The target, a bacterial histidine kinase or one domain of it: MTQQYLVGELSLILGELQAVATNEAAVRDIARLRQEAETTPPAALSHVMKRAVELTNRVCSDTLERGDVATFAREVTICAELRELGVCAGLLEEDQTSDETGLS

The starting design, an 85-residue minibinder: MSEKARELEERLKEKKKEFKEDFKEAVKEYREKVKELRENNGEYPEFYIYKIRKEIREGLFEKFEGEIEEFEELKEELREAIEEE

Here is the predicted structure of the unmutated complex.
Amino acid sequence: MTQQYLVGELSLILGELQAVATNEAAVRDIARLRQEAETTPPAALSHVMKRAVELTNRVCSDTLERGDVATFAREVTICAELRELGVCAGLLEEDQTSDETGLS
Amino acid sequence: MSEKARELEERLKEKKKEFKEDFKEAVKEYREKVKELRENNGEYPEFYIYKIRKEIREGLFEKFEGEIEEFEELKEELREAIEEE
């Protein structure tokens, strides 16, 4: 997976989350992470990826607490895509069978 | 608040807990399926990402379509009960 492709896909996935999220603080954090991904050296992308997963998990949890289950389902699919991108890029560990999704 | 509204709130709270746990298990199952697809199809990032995105979205939505609809109906019933007070 090329660096250019990885950064492009990460930015698109975060853009989808930004369009769905309704919490202003979350939207600003997503925008910040998109900017960081576009300017971060390859060696630092693992930190951006991990923070993106953590933020996505928080967005999903907040959406479910509001009772917006249709939006929650969309956000969780975005989280799953993000995690698989990270695994394919070698930035995240694949073996995550516990509460490491955005569902806890 | 009416007794009906309180009952509906409790049902929604219970459904939210059930939905969270069921969705957590569904995501775990889809991650295992994705792992099998990678092992059988090699590591073609473009093909892999496209296929995974499609399967994850379609499978998760289909599995929960009935639960989402039921939850939305309960939310509407609660809103109507509150507005009538």
């Amino acid at each position: 997976m090329t660096q250019q492709y990885l950064v492009g896909e990460l930015s698109l996935i975060l853009g989808e989350l930004q369009a769905v999220a309704t919490n202003e603080a979350a939207v600003r954090d997503i925008a910040r992470l998109r900017q960081e991904a576009e300017t971060t050296p390859p060696a630092a992308l693992s930190h951006v990826m991990k923070r993106a997963v953590e933020l996505t998990n928080r967005v999903c949890s907040d959406t479910l607490e509001r009772g917006d289950v249709a939006t929650f389902a969309r956000e969780v699919t975005i989280c799953a895509e993000l995690r698989e991108l990270g695994v394919c890029a070698g930035l995240l560990e694949e073996d995550q069978t516990s509460d490491e999704t955005g569902l806890s | 608040m009416s007794e009906k509204a309180r009952e509906l709130e409790e049902r929604l709270k219970e459904k939210k807990k059930e939905f969270k746990e069921d969705f957590k298990e569904a995501v775990k199952e889809y991650r295992e399926k994705v792992k099998e697809l990678r092992e059988n199809n090699g590591e073609y990032p473009e093909f892999y990402i496209y296929k995974i995105r499609k399967e994850i979205r379609e499978g998760l939505f289909e599995k929960f379509e009935g639960e989402i609809e039921e939850f939305e109906e309960l939310k509407e019933e609660l809103r109507e009960a509150i507005e009538e007070e």

Two binder helices lie across a mostly helical site. On the target, L64, V69, F72, A73 and V76 form a nonpolar patch, while E9, E16, E81 and E84 make the neighboring surface acidic. All structures and outcomes here come from prediction, with nothing measured in the laboratory. Each round makes swaps in the binder and is compared with the parent, the best design so far.

Round 1 swaps R to Q at position 38 and I to L at position 68. R38 forms salt bridges with the target's E84 and E94, and I68 rests on its V69 and A70. The pair is predicted to be strongly deleterious. No reliable pose emerges, so lost charge pairing cannot be separated from altered packing.

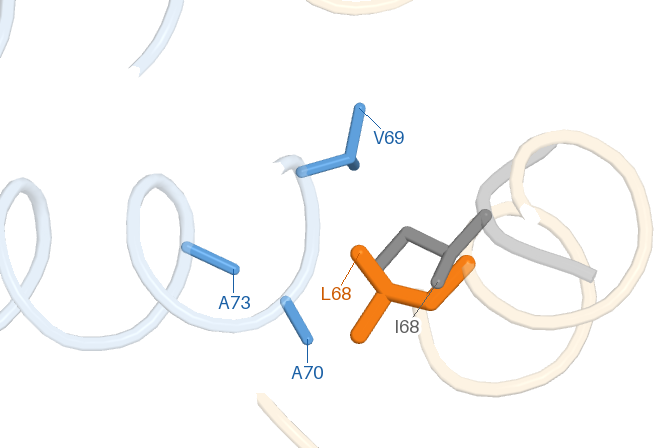
I to L at position 68 near the target's V69, A70 and A73, with the old side chain gray, the new one orange and target residues blue. In every panel, a dashed line is a polar contact in that particular model; the description keeps to bonds found in a majority of the models.

Round 2 tries K to V at position 16 and R to L at position 38. K16 touches the target's L64 and hydrogen-bonds to its E65 backbone, while R38 holds the same salt bridges. The predicted effect is neutral. V16 keeps only the L64 contact, and L38 lies against the target's E84, L85 and C88. Nonpolar packing may make up for the lost polar bonds.

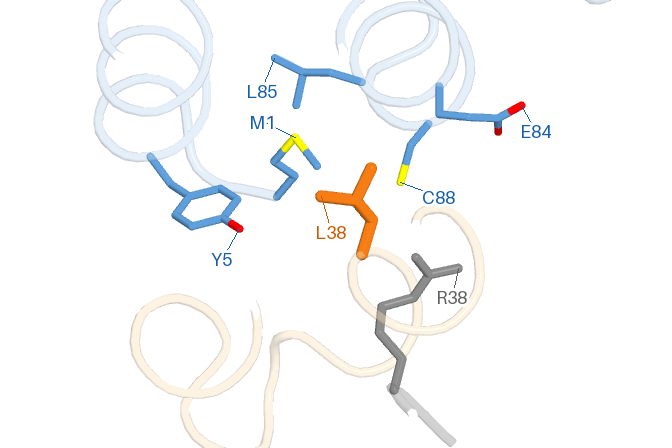
R to L at position 38, with the target's E84, L85 and C88.

Round 3 combines F to Q at position 19, R to F at position 31 and I to S at position 49. F19 covers the target's V69 and F72, R31 sits near its like-charged R83, and I49 touches its Y5. Together they are predicted to be deleterious, and the binder's placement becomes uncertain. Making two nonpolar contacts polar is a plausible cause.

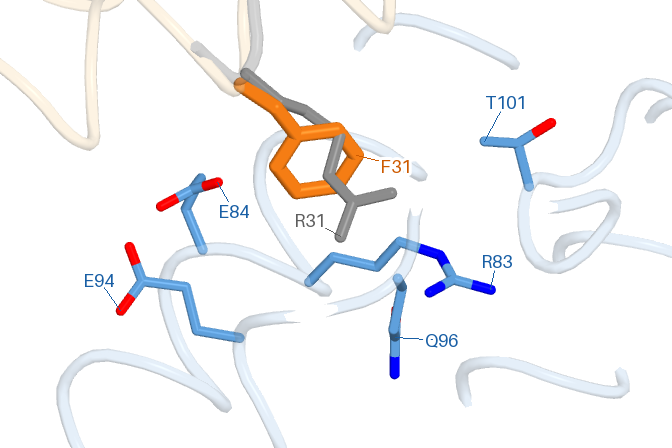
R to F at position 31, with the target's R83, E84 and E94.

In round 4 the swaps are K to E at position 35, which touches the target's E94, and K to I at position 75, which hydrogen-bonds to its G67 backbone. The prediction is strongly deleterious, with no dependable pose. Glutamate could repel E94, and isoleucine has no side-chain hydrogen bond to offer.

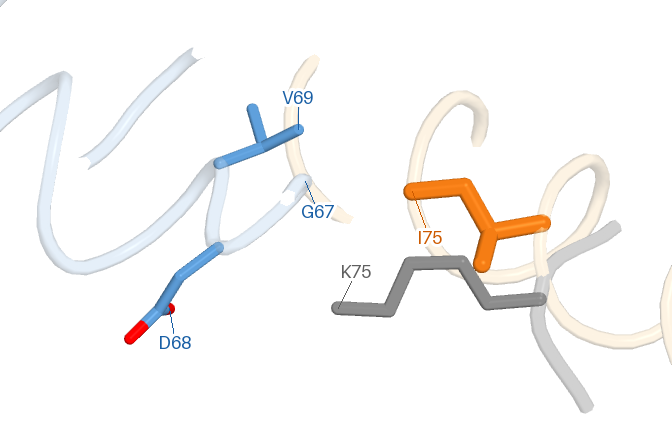
K to I at position 75, with the target's G67, D68 and V69.

Round 5 brings F to Y at position 19 and R to N at position 57. F19 sits on the target's V69 and F72, and R57 bridges its E16 and E81 while touching T77. This combination is predicted to be deleterious, and its pose is unresolved. Asparagine is short and uncharged, and tyrosine brings a hydroxyl to a nonpolar patch, so either could be responsible.

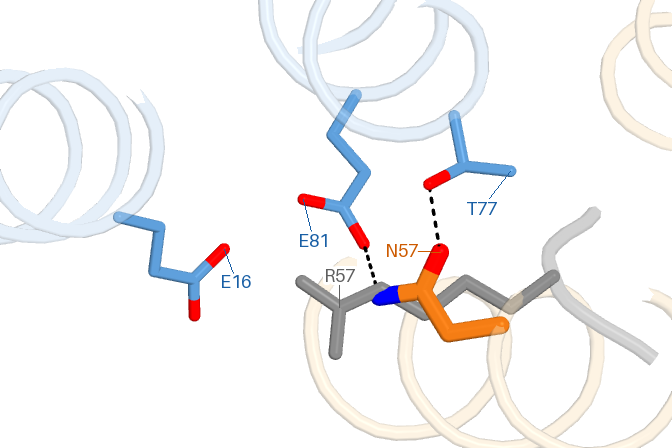
R to N at position 57, with the target's E16, T77 and E81.

Round 6 swaps I to L at position 49 and L to Q at position 60, where the old residues touch the target's Y5 and T77, respectively. The result is predicted to be neutral. L49 only grazes the target's Y5 and L85, and Q60 its T77, suggesting that neither original contact contributes much.

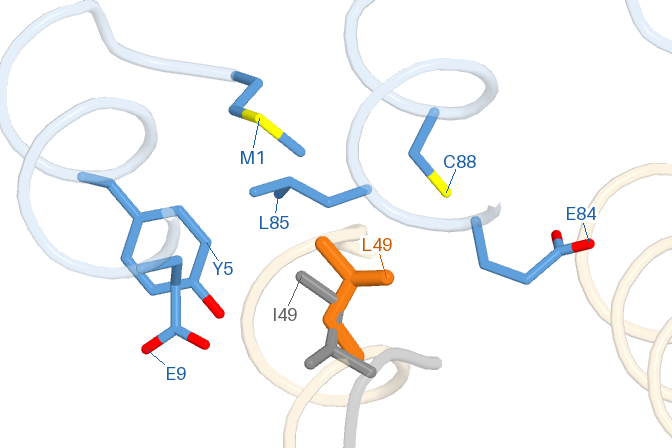
I to L at position 49, with the target's Y5 and L85.

Round 7 pairs K to R at position 20 with E to N at position 46. K20 contacts the target's L64, L103 and S104, and E46 touches its Y5. These swaps are predicted to be beneficial, and both carry forward. The binder shifts: R20 keeps L64 and L103, while N46 meets the target's Y5, E9 and L12 and hydrogen-bonds to E9. Binder R38 trades its salt bridges for one with E9, and R31 gains one with the target's E100. Removing a negative charge near E9 may allow the closer fit, though neither swap is tested alone.

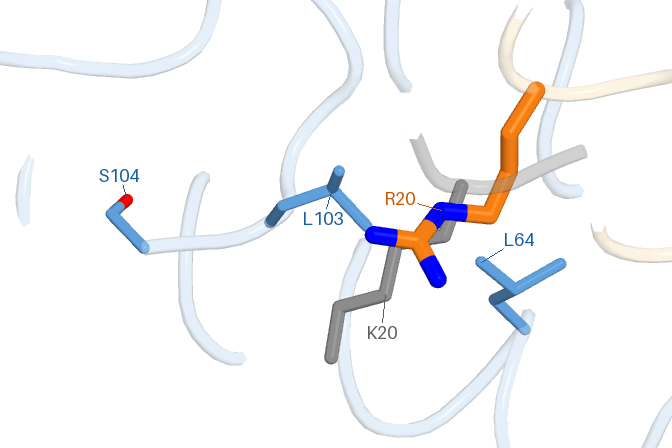
K to R at position 20, with the target's L64, L103 and S104.

Round 8 makes V to G at position 27, Y to H at position 30 and I to M at position 49. V27 touches the target's V76 and E100, Y30 touches its T77, and I49 now has no consistent partner. The set is predicted to be strongly beneficial and becomes the parent. H30 keeps T77 and hydrogen-bonds to the target's E81, G27 and M49 make only glancing contact, and binder R38 regains the target's E84. Smaller residues at 27 and 30 may let the first helix settle closer, but the credit belongs to the set.

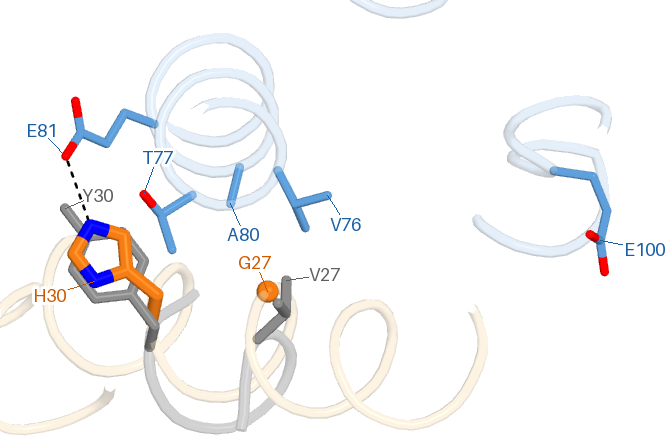
Y to H at position 30 and V to G at position 27, with the target's V76, T77, A80 and E81.

Round 9 tests K to R at position 35 and F to M at position 61. K35 just brushes the target's E84, while F61 lies over its A73, R74 and T77. The predicted outcome is strongly deleterious. R35 gains salt bridges to the target's E84 and E94, M61 loses R74, and binder R38 stops packing against E84. These contacts do not readily explain so large a drop.

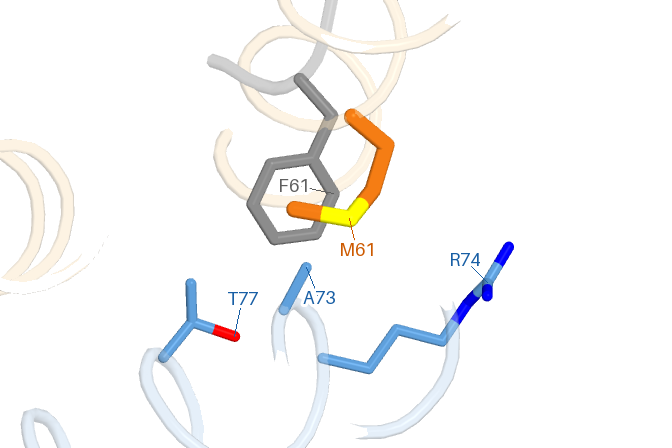
F to M at position 61, with the target's A73, R74 and T77.

Round 10 swaps F to V at position 23, where the ring covers the target's F72, A73 and V76, along with F to M at position 61, over its A73, R74 and T77. This pairing is predicted to be beneficial, and the parent takes both. V23 keeps all three partners, M61 keeps A73 and R74, and binder F19 now reaches the target's F72 and A73. Less bulk may let the patch fit better. Since M61 appears in both rounds, the difference from round 9 points to its companion swaps.

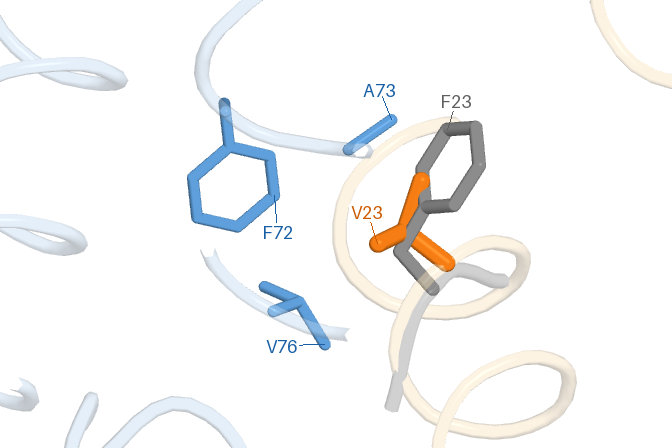
F to V at position 23, with the target's F72, A73 and V76.

Round 11 combines Y to L at position 44 with R to E at position 53. Y44 hydrogen-bonds through its backbone to the target's Y5, and R53 bridges its E9, E16 and E81. The swaps are predicted to be strongly deleterious, leaving no trustworthy pose. Placing a negative charge among these glutamates is the likelier cause.

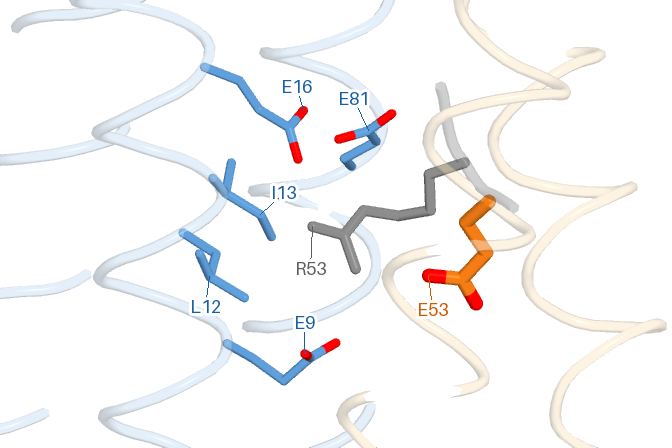
R to E at position 53, with the target's E9, E16 and E81.

Round 12 tries R to F at position 31 and F to Y at position 71. R31 lies along the target's R83 and E84 and pairs with E100, while F71 touches its G67 and V69. The prediction is neutral. F31 retains the packing without the salt bridge, which therefore looks dispensable, and Y71 stays on V69.

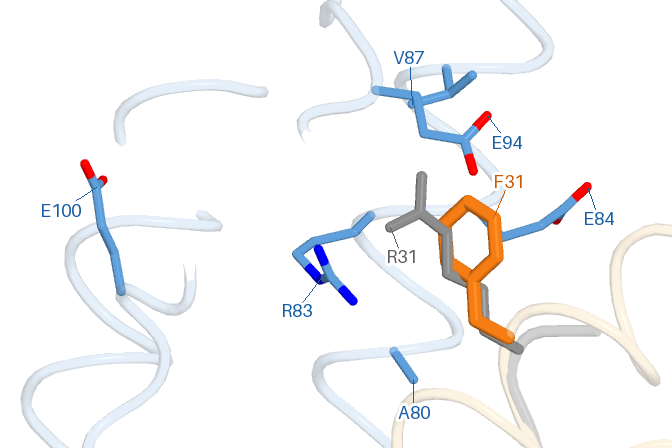
R to F at position 31, with the target's R83, E84 and E100.

Round 13 takes R to F at position 31, from the same contacts, with K to R at position 16 and Y to A at position 44. K16 touches and hydrogen-bonds to the target's L64, and Y44 bonds to its Y5. Once more the predicted effect is neutral. R16 still touches L64, and F31 adds the target's A80. A44 preserves the backbone bond, so the tyrosine ring seems unnecessary, which supports blaming position 53 in round 11.

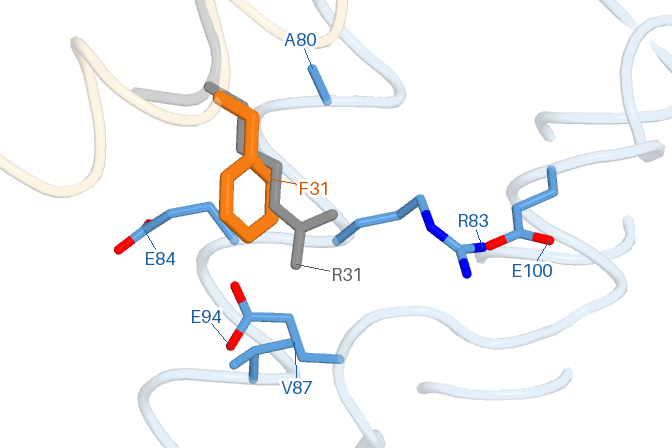
R to F at position 31, with the target's A80, R83 and E84.

Round 14 swaps K to Y at position 24, salt-bridged to the target's D99, and L to V at position 60, which skims its T77. They are predicted to be neutral. Y24 lies on the target's F72 and V76, and V60 sits more firmly on T77. The added packing may offset lost salt bridges, including binder R53's to the target's E9.

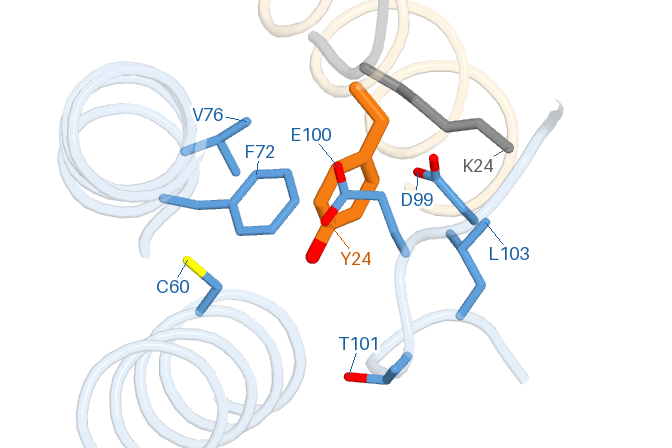
K to Y at position 24, with the target's F72, V76 and D99.

Round 15 makes G to D at position 27 and N to W at position 46. G27 lightly meets the target's V76 and A80, and N46 hydrogen-bonds to its E9 and the backbone of Y5. A strongly deleterious effect is predicted. The binder moves, and although D27 pairs with the target's R83, W46 makes neither hydrogen bond and binder R38 loses the target's E9. Added bulk at either position may force the shift.

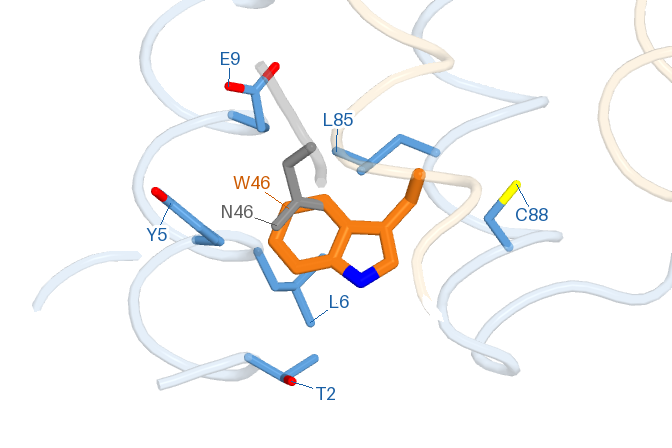
N to W at position 46, with the target's Y5, E9 and C88.

Round 16 swaps F to L at position 71, E to T at position 72 and K to L at position 75. F71 rests on the target's G67 and V69, E72 grazes both, and K75 hydrogen-bonds to the G67 backbone. The trio is predicted to be strongly deleterious. L71 and T72 scarcely reach the target, and L75 touches G67 without bonding. Losing the ring or the lysine's hydrogen bond, also removed in round 4, could explain it.

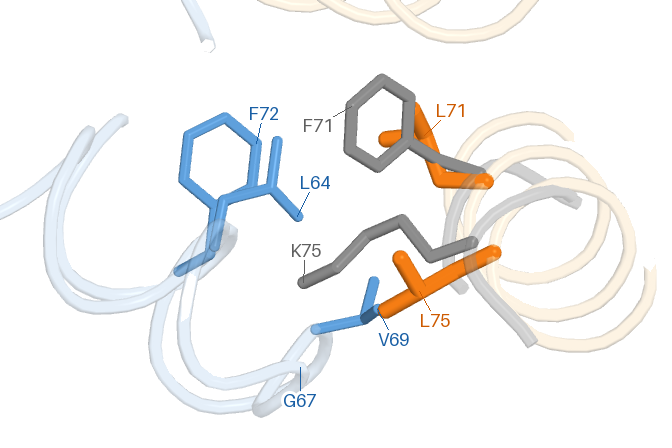
F to L at position 71 and K to L at position 75, with the target's G67, V69 and F72.

Round 17 pairs K to R at position 16, hydrogen-bonded to the target's L64 backbone, with L to V at position 60, at the edge of its T77. The predicted result is neutral. R16 keeps the packing without the bond, and V60 contacts T77. Both positions appear tolerant of modest changes.

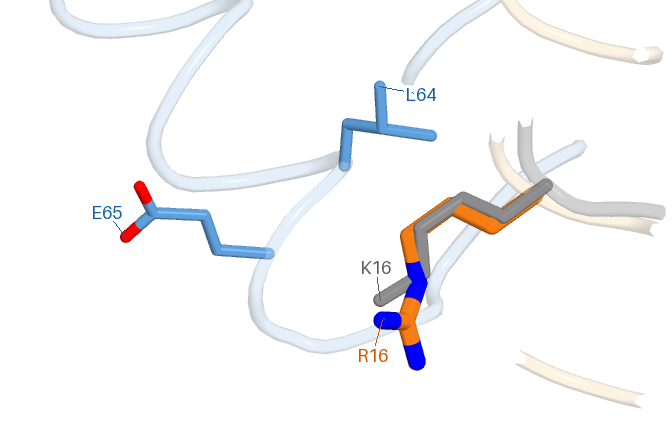
K to R at position 16, with the target's L64 and E65.

Round 18 tests R to Q at position 38 and L to D at position 60. R38 bridges the target's E9 and E84 and touches C88, while L60 skims its T77. These swaps are predicted to be deleterious. Q38 only brushes the target's Y5 and C88, and D60 finds no stable partner. Glutamine seems to supply neither arginine's charge nor leucine's packing, and aspartate may be unwelcome near an acidic surface.

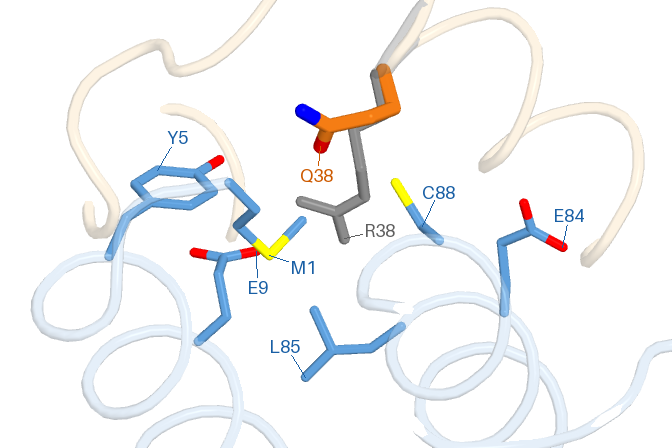
R to Q at position 38, with the target's E9, E84 and C88.

The best design overall comes from round 10 and retains the swaps of rounds 7, 8 and 10. It is predicted to be far better than the start, with a confidently modelled interface: MSEKARELEERLKEKKKEFREDVKEAGKEHREKVKELRENNGEYPNFYMYKIRKEIREGLMEKFEGEIEEFEELKEELREAIEEE

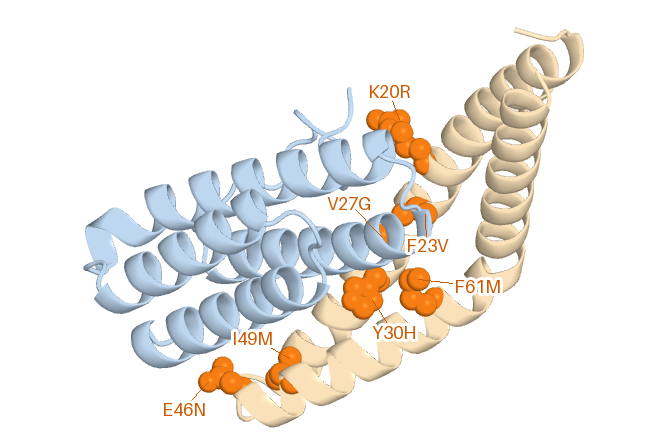
The final complex, with the target pale blue, the binder pale orange and side chains that differ from the start as orange spheres.

For this target, the predictions favor a binder that meets the acidic surface with arginines: R53 and R57 reach the target's E9, E16 and E81, and R38 reaches its E9 and E84, although leucine at 38 is tolerated in the starting design. Compact hydrogen-bonding residues, H30 and N46, suit the target's E81 and E9, with glycine at 27 leaving room. The nonpolar patch favors binder F19, V23, M61 and I68, with an aromatic ring at 71 and K75 bonding to the target's G67 backbone. Binder positions 16, 24, 31, 44, 49 and 60 accept some variation.

The predictions argue against acids at binder positions 53 and 60, added bulk at 27 and 46, polar groups at 19, glutamine at 38, and the replacements tried for K35 and K75. Because every round combines swaps, these preferences remain inferences, and an extra salt bridge alone does not signal a better design.